# Mutating a minibinder against a nuclear transport factor 2 family protein

The target was a nuclear transport factor 2 family protein from Planctomycetota, possibly a single domain of it.

Target sequence: MTTVEIEEFAEILIQHARDPAVCASDMLFKSRGPTGKRWRASALGGSPEAFAKAIVPDIVDRVMFYLLHAIDDGLLKLSFTASNGKTVDLATETDGLAGWYMGSEGWRASYAKERFVDDFADLK

Starting binder sequence: MSEEEEERRWRELARLAKEKGFPPSYALFLVEEAFLVGEPFFDSEEELELFEEAAEAIRSSSSDRELERAIRRIERKWERRARRR

Predicted starting complex, target first:
């Protein structure tokens, strides 16, 4: 049993993070952008398992991006209480959570122990 | 638009983002997401228009949040145009 407030949170999570990530991921195989080109090259060059493994980080990162974007836009009004006891409003404490996540020197670069792909790192 | 020209335009956006102090990985991710909404229906003029709009968004923005909002506006515009087809 959940409250109407939790159900509103759940609806936003599904409609504004989960479903946009699925939709974008479905479209990426045919995308003219660098990610789509890499996906198609991977599909031609390997086994189905190798292809699936190559695209997992991109799909996960899109879920993360759309979630952080919803916070950045104020659609999810969330705060975080750190281990030092200090509480911050996630939408207002940075110039953009999604940017810090996706950036080349951002949180994936700083903290990830599993693979991720930066399709724009090689652009000169 | 040819593949070679597309690559050149992506590189130009990356160079512009670097000059403005935006992480190219974030800025160009946003632009790629904007392409997804219209890509099945884009002709070469529309593709060029989106690249030019993305470049202007990068030039005119002074923060990551401002850039994100600018590119999201471009995405919504193209989503509406794509639906009319």
């Amino acid at each position: 049993m959940t409250t109407v407030e939790i159900e509103e949170f759940a609806e936003i999570l599904i409609q504004h993070a989960r479903d946009p990530a699925v939709c974008a991921s479905d479209m990426l195989f045919k995308s003219r952008g660098p990610t789509g080109k890499r996906w198609r090259a991977s599909a031609l060059g390997g086994s189905p398992e190798a292809f699936a493994k190559a695209i997992v980080p991109d799909i996960v990162d899109r879920v993360m991006f759309y979630l952080l974007h919803a916070i950045d836009d104020g659609l999810l009004k969330l705060s975080f209480t750190a281990s030092n006891g200090k509480t911050v409003d996630l939408a207002t404490e940075t110039d953009g959570l999604a940017g810090w996540y996706m950036g080349s020197e951002g949180w994936r670069a700083s903290y990830a122990k599993e693979r991720f792909v930066d399709d724009f790192a090689d652009l000169k | 638009m040819s593949e070679e020209e597309e690559e050149r335009r992506w590189r130009e956006l990356a160079r512009l983002a670097k000059e403005k102090g935006f992480p190219p990985s974030y800025a160009l991710f946003l632009v790629e997401e904007a392409f997804l909404v219209g890509e099945p229906f884009f002709d070469s003029e529309e593709e060029l228009e989106l690249f030019e709009e993305a470049a202007e968004a990068i030039r005119s923005s002074s923060s990551d949040r401002e850039l994100e909002r600018a590119i999201r506006r471009i995405e919504r515009k193209w989503e509406r145009r794509a639906r009319r087809r």

All structures and binding effects described here were computed, and none is an experimental finding.

## Design 1: E6A/F29Y/E32R

In binder helix 1, E6 touched target R32 and paired with K37. In helix 2, F29 lay against target R62, F65 and M102, while E32 hydrogen-bonded to target T35 and paired with R62.

Against the target, E6A/F29Y/E32R made for a much worse predicted binder, with no reliable placement. Reversing a charge beside target R62 was one plausible cause.

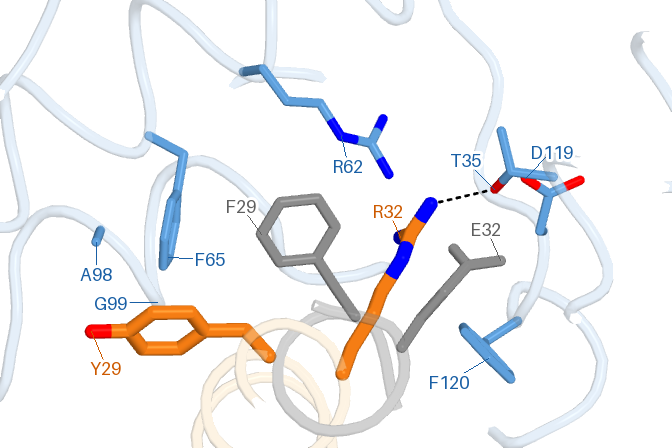
E32R and F29Y near target T35, R62 and F65, with old side chains gray, new ones orange and target residues blue. In every panel, a dashed line is a polar contact in that particular model; the text goes by what most predictions agree on, which may be fewer bonds.

## Design 2: E3D/E33D

Binder E3, in helix 1, touched target K37. E33, in helix 2, formed a salt bridge with target R62 and a hydrogen bond with Y66.

Following E3D/E33D, predicted binding was greatly enhanced, and this became the parent sequence. D3 gained a salt bridge with target K37, while D33 kept both polar bonds and also nestled against Y66. The shorter acids probably fitted more snugly, although neither was tested alone.

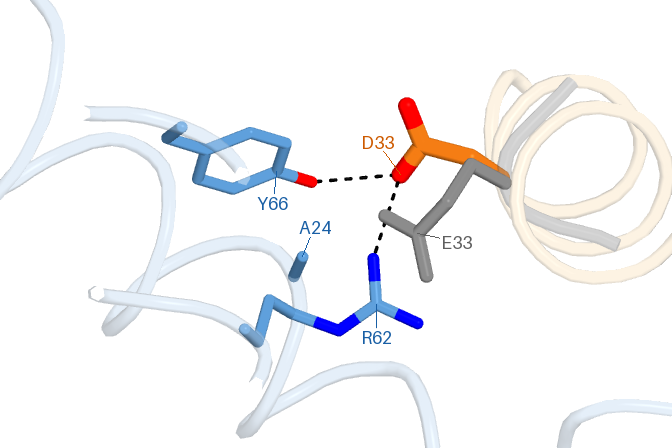
E33D with target A24, R62 and Y66.

## Design 3: L30D/L36V

Both leucines belonged to binder helix 2. L30 rested on target F65, and L36 on target A24, M27, L28 and S31.

Computed for L30D/L36V: far weaker binding, without a dependable model of the complex. A charge beside an aromatic ring and a shorter side chain on a mostly hydrophobic patch could both have been costly.

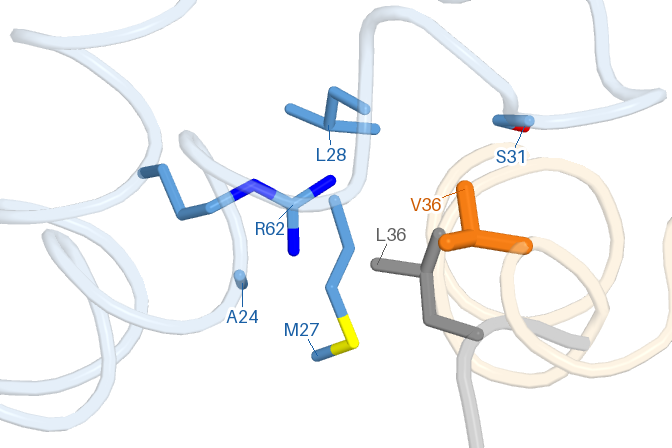
L36V, laid onto the parent's pose, with target A24, M27, L28 and S31.

## Design 4: A14R/V37I

Binder A14, in helix 1, touched target F120, whereas V37, in helix 2, had no lasting contact.

When A14R/V37I was assessed, it underperformed the parent sequence in predicted binding. R14 bonded to the target F120 backbone and touched L123, and I37 reached target M27. However, binder K18 and E32 lost hydrogen bonds to target L123 and S31, respectively, which may have outweighed these additions.

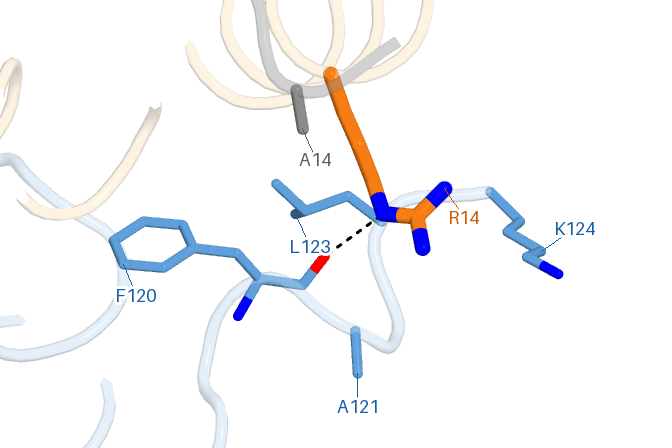
A14R with target F120 and L123.

## Design 5: W10Y/R65Y

Binder W10, in helix 1, covered target G33 and P34 and bonded to the R32 backbone. R65, in helix 4, bonded to the backbones of target D72 and A91.

Against the parent sequence, W10Y/R65Y lost heavily on predicted affinity. Y10 still covered target G33 and P34 and reached L123, while Y65 merely touched target D72. Neither tyrosine reproduced its predecessor's backbone bonds, a likely source of the loss.

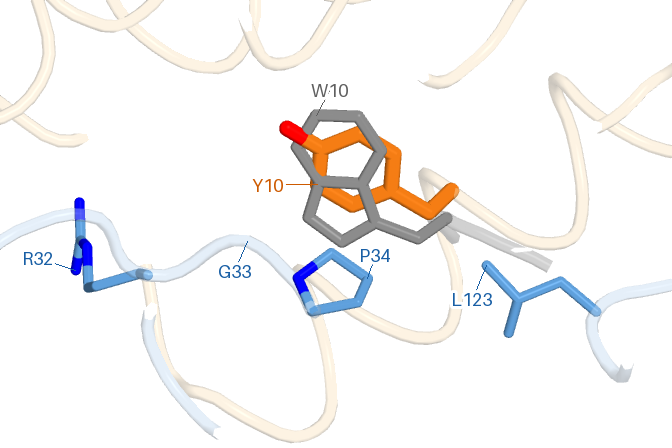
W10Y with target R32, G33, P34 and L123.

## Design 6: R15H/D33E/D64S

Binder R15, in helix 1, grazed target L123, and D33 engaged target R62 and Y66. D64, in helix 4, sat near the like-charged target D95.

R15H/D33E/D64S made for a much worse binder in the prediction. H15 lost contact, and S64 only brushed target D95. E33 kept its polar bonds but lost the close fit against target Y66, suggesting that the acid's length mattered.

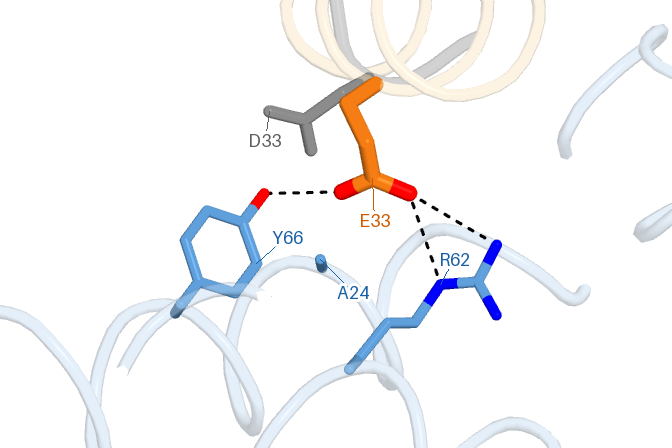
D33E with target R62 and Y66.

## Design 7: S25T/Y26L/E32T

In binder helix 2, S25 bonded to the target M102 backbone, and Y26 lay against target F65, A98 and G99. E32 hydrogen-bonded to target S31, T35 and G36.

Following S25T/Y26L/E32T, computed binding was sharply reduced, and the binder could not be placed with confidence. Threonine was probably too short to replace glutamate's bonding network, though the missing ring at position 26 may also have contributed.

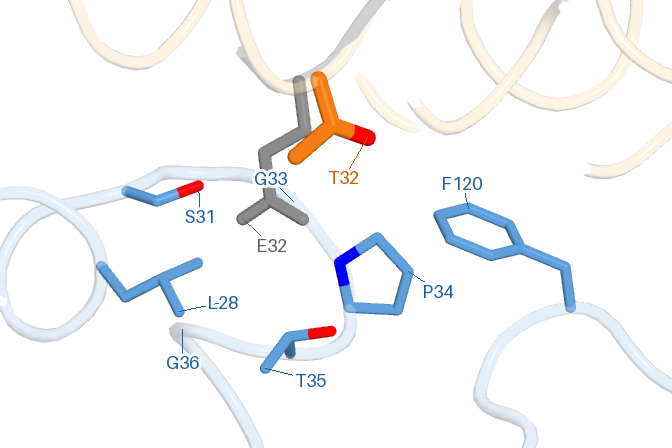
E32T with target S31, T35 and G36.

## Design 8: E6I/Y26F/L30Q

Binder E6 touched target R32 and paired with K37. Y26 contacted target F65, A98 and G99, and L30 also met F65.

Computed for E6I/Y26F/L30Q: tighter binding, making this the new parent sequence. I6 stayed against target R32, and F26 and Q30 retained their predecessors' contacts. Binder E7 took over the salt bridge with target K37, while binder M1 and D3 engaged target R32, which lost its bond to binder F42. This reorganization of helix 1, or a hydroxyl-free ring on a nonpolar patch, may explain the gain.

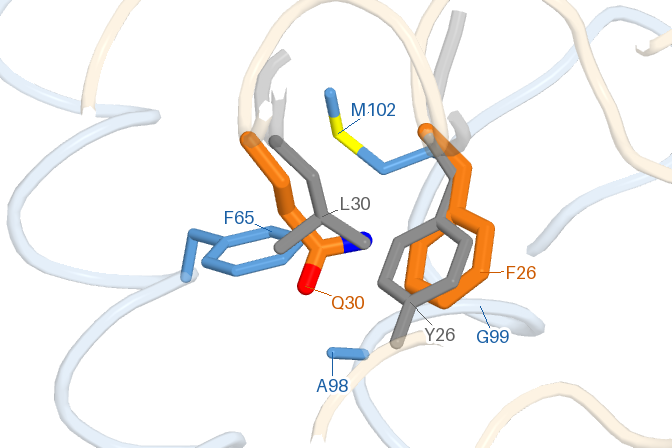
Y26F and L30Q with target F65, A98 and G99.

## Design 9: E7Q/D33Y/E68S

Binder E7 paired with target K37, and D33 engaged target R62 and Y66. E68, in helix 4, hydrogen-bonded to target H69 near the like-charged D72.

On assessment, E7Q/D33Y/E68S fell far below the parent sequence in modelled binding. Q7 bonded to the target R32 backbone, Y33 only leaned on target Y66, and S68 lost contact. Removing the acids sacrificed their salt bridges and the H69 bond, probably outweighing any relief of repulsion.

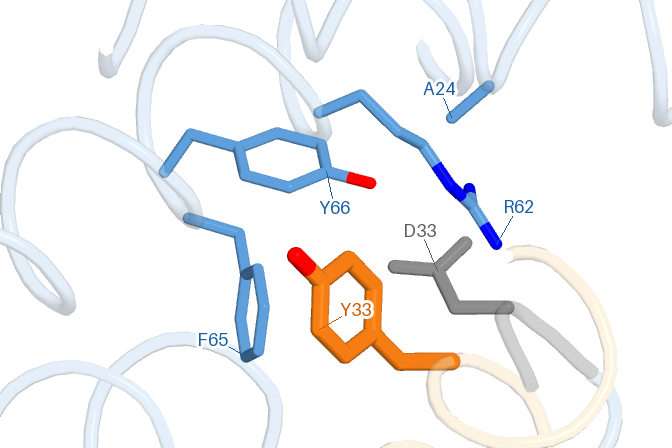
D33Y with target R62 and Y66.

## Design 10: I6E/F26Y

Binder I6 touched target R32, and F26 lay against target F65, A98 and G99. Both mutations restored starting residues, leaving Q30 in place.

Against the parent sequence, I6E/F26Y lost by a wide margin on predicted affinity. Y26 made the same contacts and E6 reclaimed target K37, but the bonds from binder M1, D3 and E7 disappeared. The gain in design 8 therefore probably came from I6, F26 or both, rather than from Q30 alone.

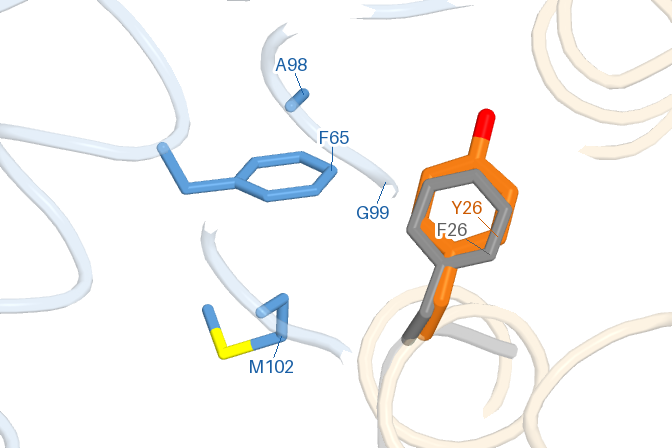
F26Y with target F65, A98 and G99.

## Design 11: S2A/D33E/E68D

Binder S2, near the N terminus, grazed target R32. D33 engaged target R62 and Y66, and E68 bonded to target H69.

Against the target, S2A/D33E/E68D made for a much poorer predicted binder. A2 changed little, and D68 kept the H69 bond but approached the like-charged target D73. E33 again lost the close fit against target Y66, a plausible contributor.

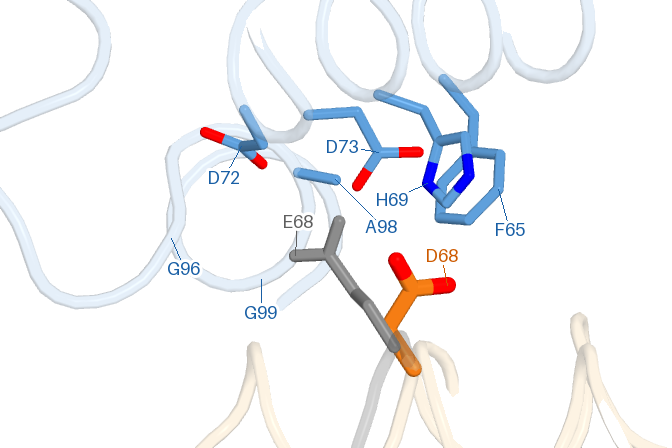
E68D with target H69, D72 and D73.

## Design 12: S2K/L28F/D33E

Binder S2 skimmed target R32, binder L28 in helix 2 touched target F120, and D33 engaged target R62 and Y66.

Following S2K/L28F/D33E, modelled binding was greatly reduced. K2 remained peripheral and F28 additionally reached target P34, but E33 lost both polar bonds and binder E32 lost its bonds to target T35. The larger side chains may have crowded this polar cluster.

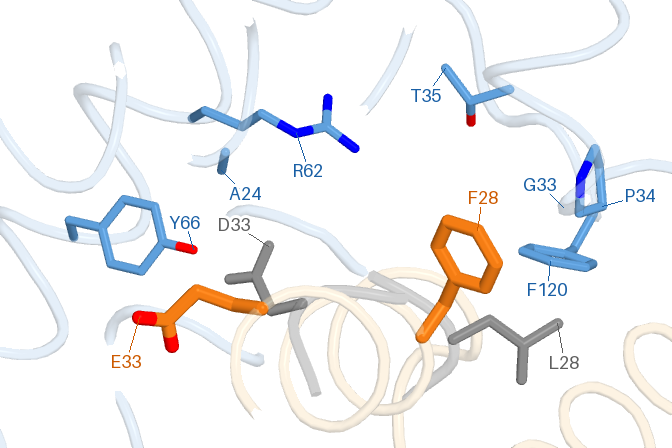
L28F and D33E with target P34, T35, R62, Y66 and F120.

## Design 13: W10F/K18E

In binder helix 1, W10 covered target G33 and P34 and bonded to the R32 backbone. K18 bonded to the backbones of target L123 and K124.

Computed for W10F/K18E: weaker binding. F10 retained the nonpolar contacts, and E18 formed a salt bridge with target K124. Neither side chain could donate a hydrogen bond to a backbone carbonyl, which probably cost more than the new bridge supplied.

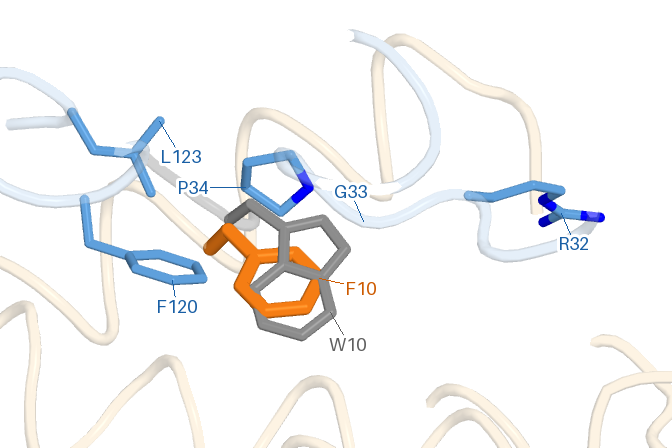
W10F with target R32, G33 and P34.

## Design 14: E32I/D33E/R72F

Binder E32 bonded to target S31, T35 and G36, and D33 to target R62 and Y66. R72, in helix 4, bonded to target H69.

When assessed, E32I/D33E/R72F greatly underperformed the parent sequence in predicted binding. The binder shifted: I32 lost contact, E33 moved to target S31 and T35, and F72 lay against target F65, Y66 and H69. One glutamate apparently filled the other's site at the expense of its own.

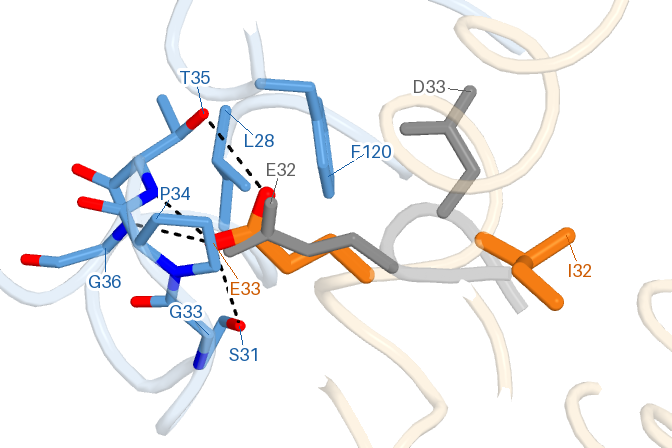
D33E and E32I, with the old binder laid onto the new pose, near target S31, T35 and G36.

## Design 15: F29Y/R65W

Binder F29 lay against target R62, F65, Y66 and M102. R65 paired with target D72 and bonded to the backbone at D72, A91 and D95.

Against the parent sequence, F29Y/R65W lost on computed affinity. Y29 hydrogen-bonded to target R62 but left Y66, while W65 only rested on target T94 and D95. Tryptophan probably could not compensate for arginine's charge and hydrogen bonds.

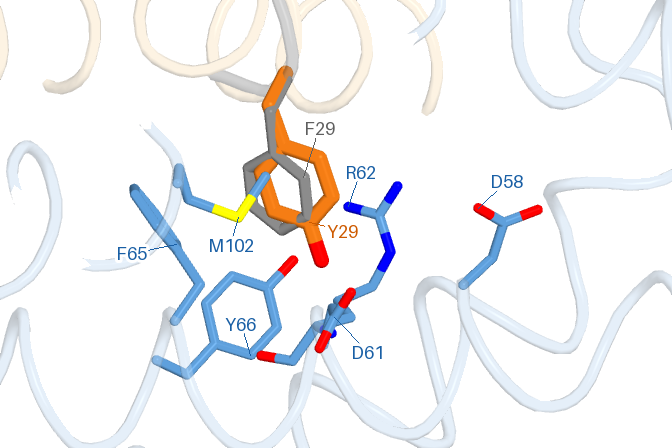
F29Y with target R62, F65, Y66 and M102.

## Design 16: L28P/L36D/E47N

Binder L28 touched target F120, and L36 covered target A24, M27 and L28. E47, in helix 3, paired with target R32.

L28P/L36D/E47N made for a far worse predicted binder, with no trustworthy bound arrangement. Proline could have distorted helix 2, aspartate put charge on a hydrophobic patch, and asparagine could not sustain a salt bridge. Their effects could not be separated.

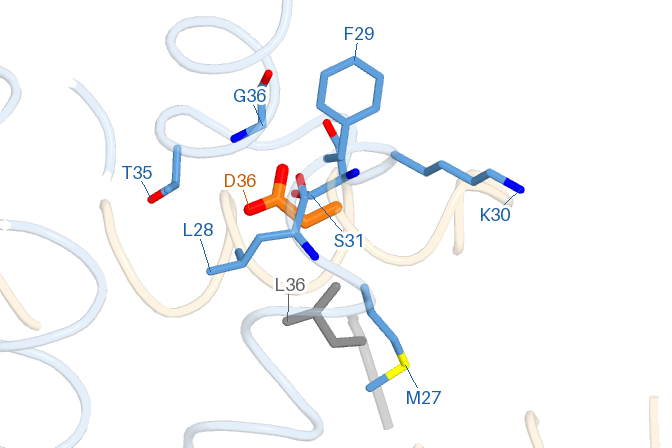
L36D, laid onto the parent's pose, with target M27, L28 and S31.

## Design 17: F29Y/E47D

Binder F29 contacted target R62, F65, Y66 and M102, and E47 formed a salt bridge with target R32.

Following F29Y/E47D, predicted binding was reduced. Y29 bonded to the target R62 backbone, but both it and binder D33 lost their close contact with target Y66. D47 was apparently too short to reach target R32, so either mutation could have been responsible.

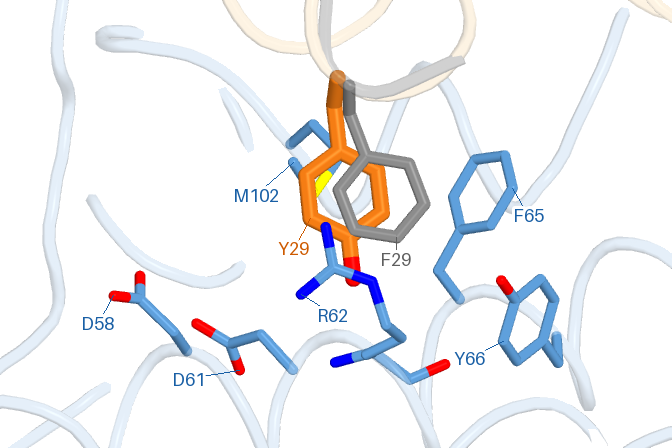
F29Y with target R62, F65 and Y66.

## Design 18: K18Y/Q30D

Binder K18 bonded to the backbones of target L123 and K124, and Q30 rested on target F65.

Computed for K18Y/Q30D: much weaker binding, with no credible placement. As in design 3, aspartate at position 30 accompanied an unresolved complex, suggesting that target F65 tolerated leucine or neutral glutamine better than a short acid. Losing the lysine may have added to the effect.

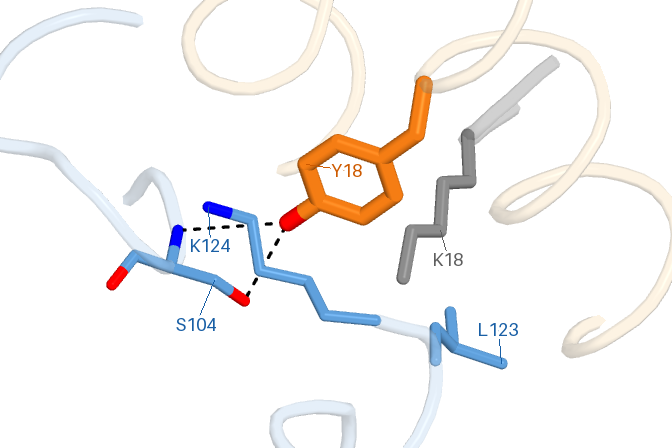
K18Y with target L123 and K124.

## Design 19: K18R/R65Y/E68D

Binder K18 bonded to target L123 and K124, R65 to target D72, A91 and D95, and E68 to target H69.

On assessment, K18R/R65Y/E68D underperformed the parent sequence in modelled binding. R18 kept only the target L123 bond, D68 only the H69 bond, and Y65 made no lasting contact. Binder D64 also left target D95, suggesting that helix 4 had loosened its hold.

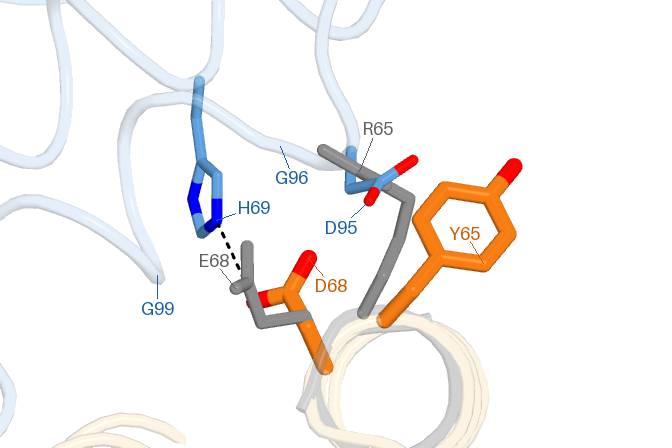
E68D and R65Y, with the old binder laid onto the new pose, near target H69 and D95.

## What the predictions favored

Design 8 was the best overall. It carried E3D/E6I/Y26F/L30Q/E33D and was predicted to bind far better than the starting sequence, with a confidently modelled interface.

Final binder sequence: MSDEEIERRWRELARLAKEKGFPPSFALFQVEDAFLVGEPFFDSEEELELFEEAAEAIRSSSSDRELERAIRRIERKWERRARRR

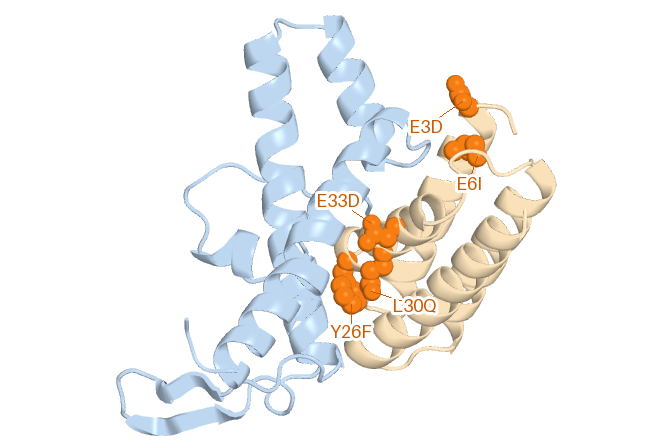
The final complex, with the target pale blue, the binder pale orange and side chains differing from the start as orange spheres.

Because mutations were made in groups, individual preferences remained inferences. In binder helix 2, the predictions favored phenylalanines at 26 and 29 around target F65, an uncharged residue at 30, and leucine at 36 on target A24, M27 and L28. The acids needed particular lengths: glutamate at 32 for target S31, T35 and G36, and aspartate at 33 for target R62 and Y66.

Around this core, the models favored binder D3, I6, E7 and E47 facing target R32 and K37. They also favored binder W10, K18 and R65 as hydrogen-bond donors to the target backbone, with binder E68 and R72 meeting target H69.

The changes to avoid, by these predictions, were replacing E32, lengthening D33, putting aspartate at 30 or 36, adding a hydroxyl to F29, and exchanging R65 for an aromatic residue. New contacts generally did not pay when established hydrogen bonds were lost with them.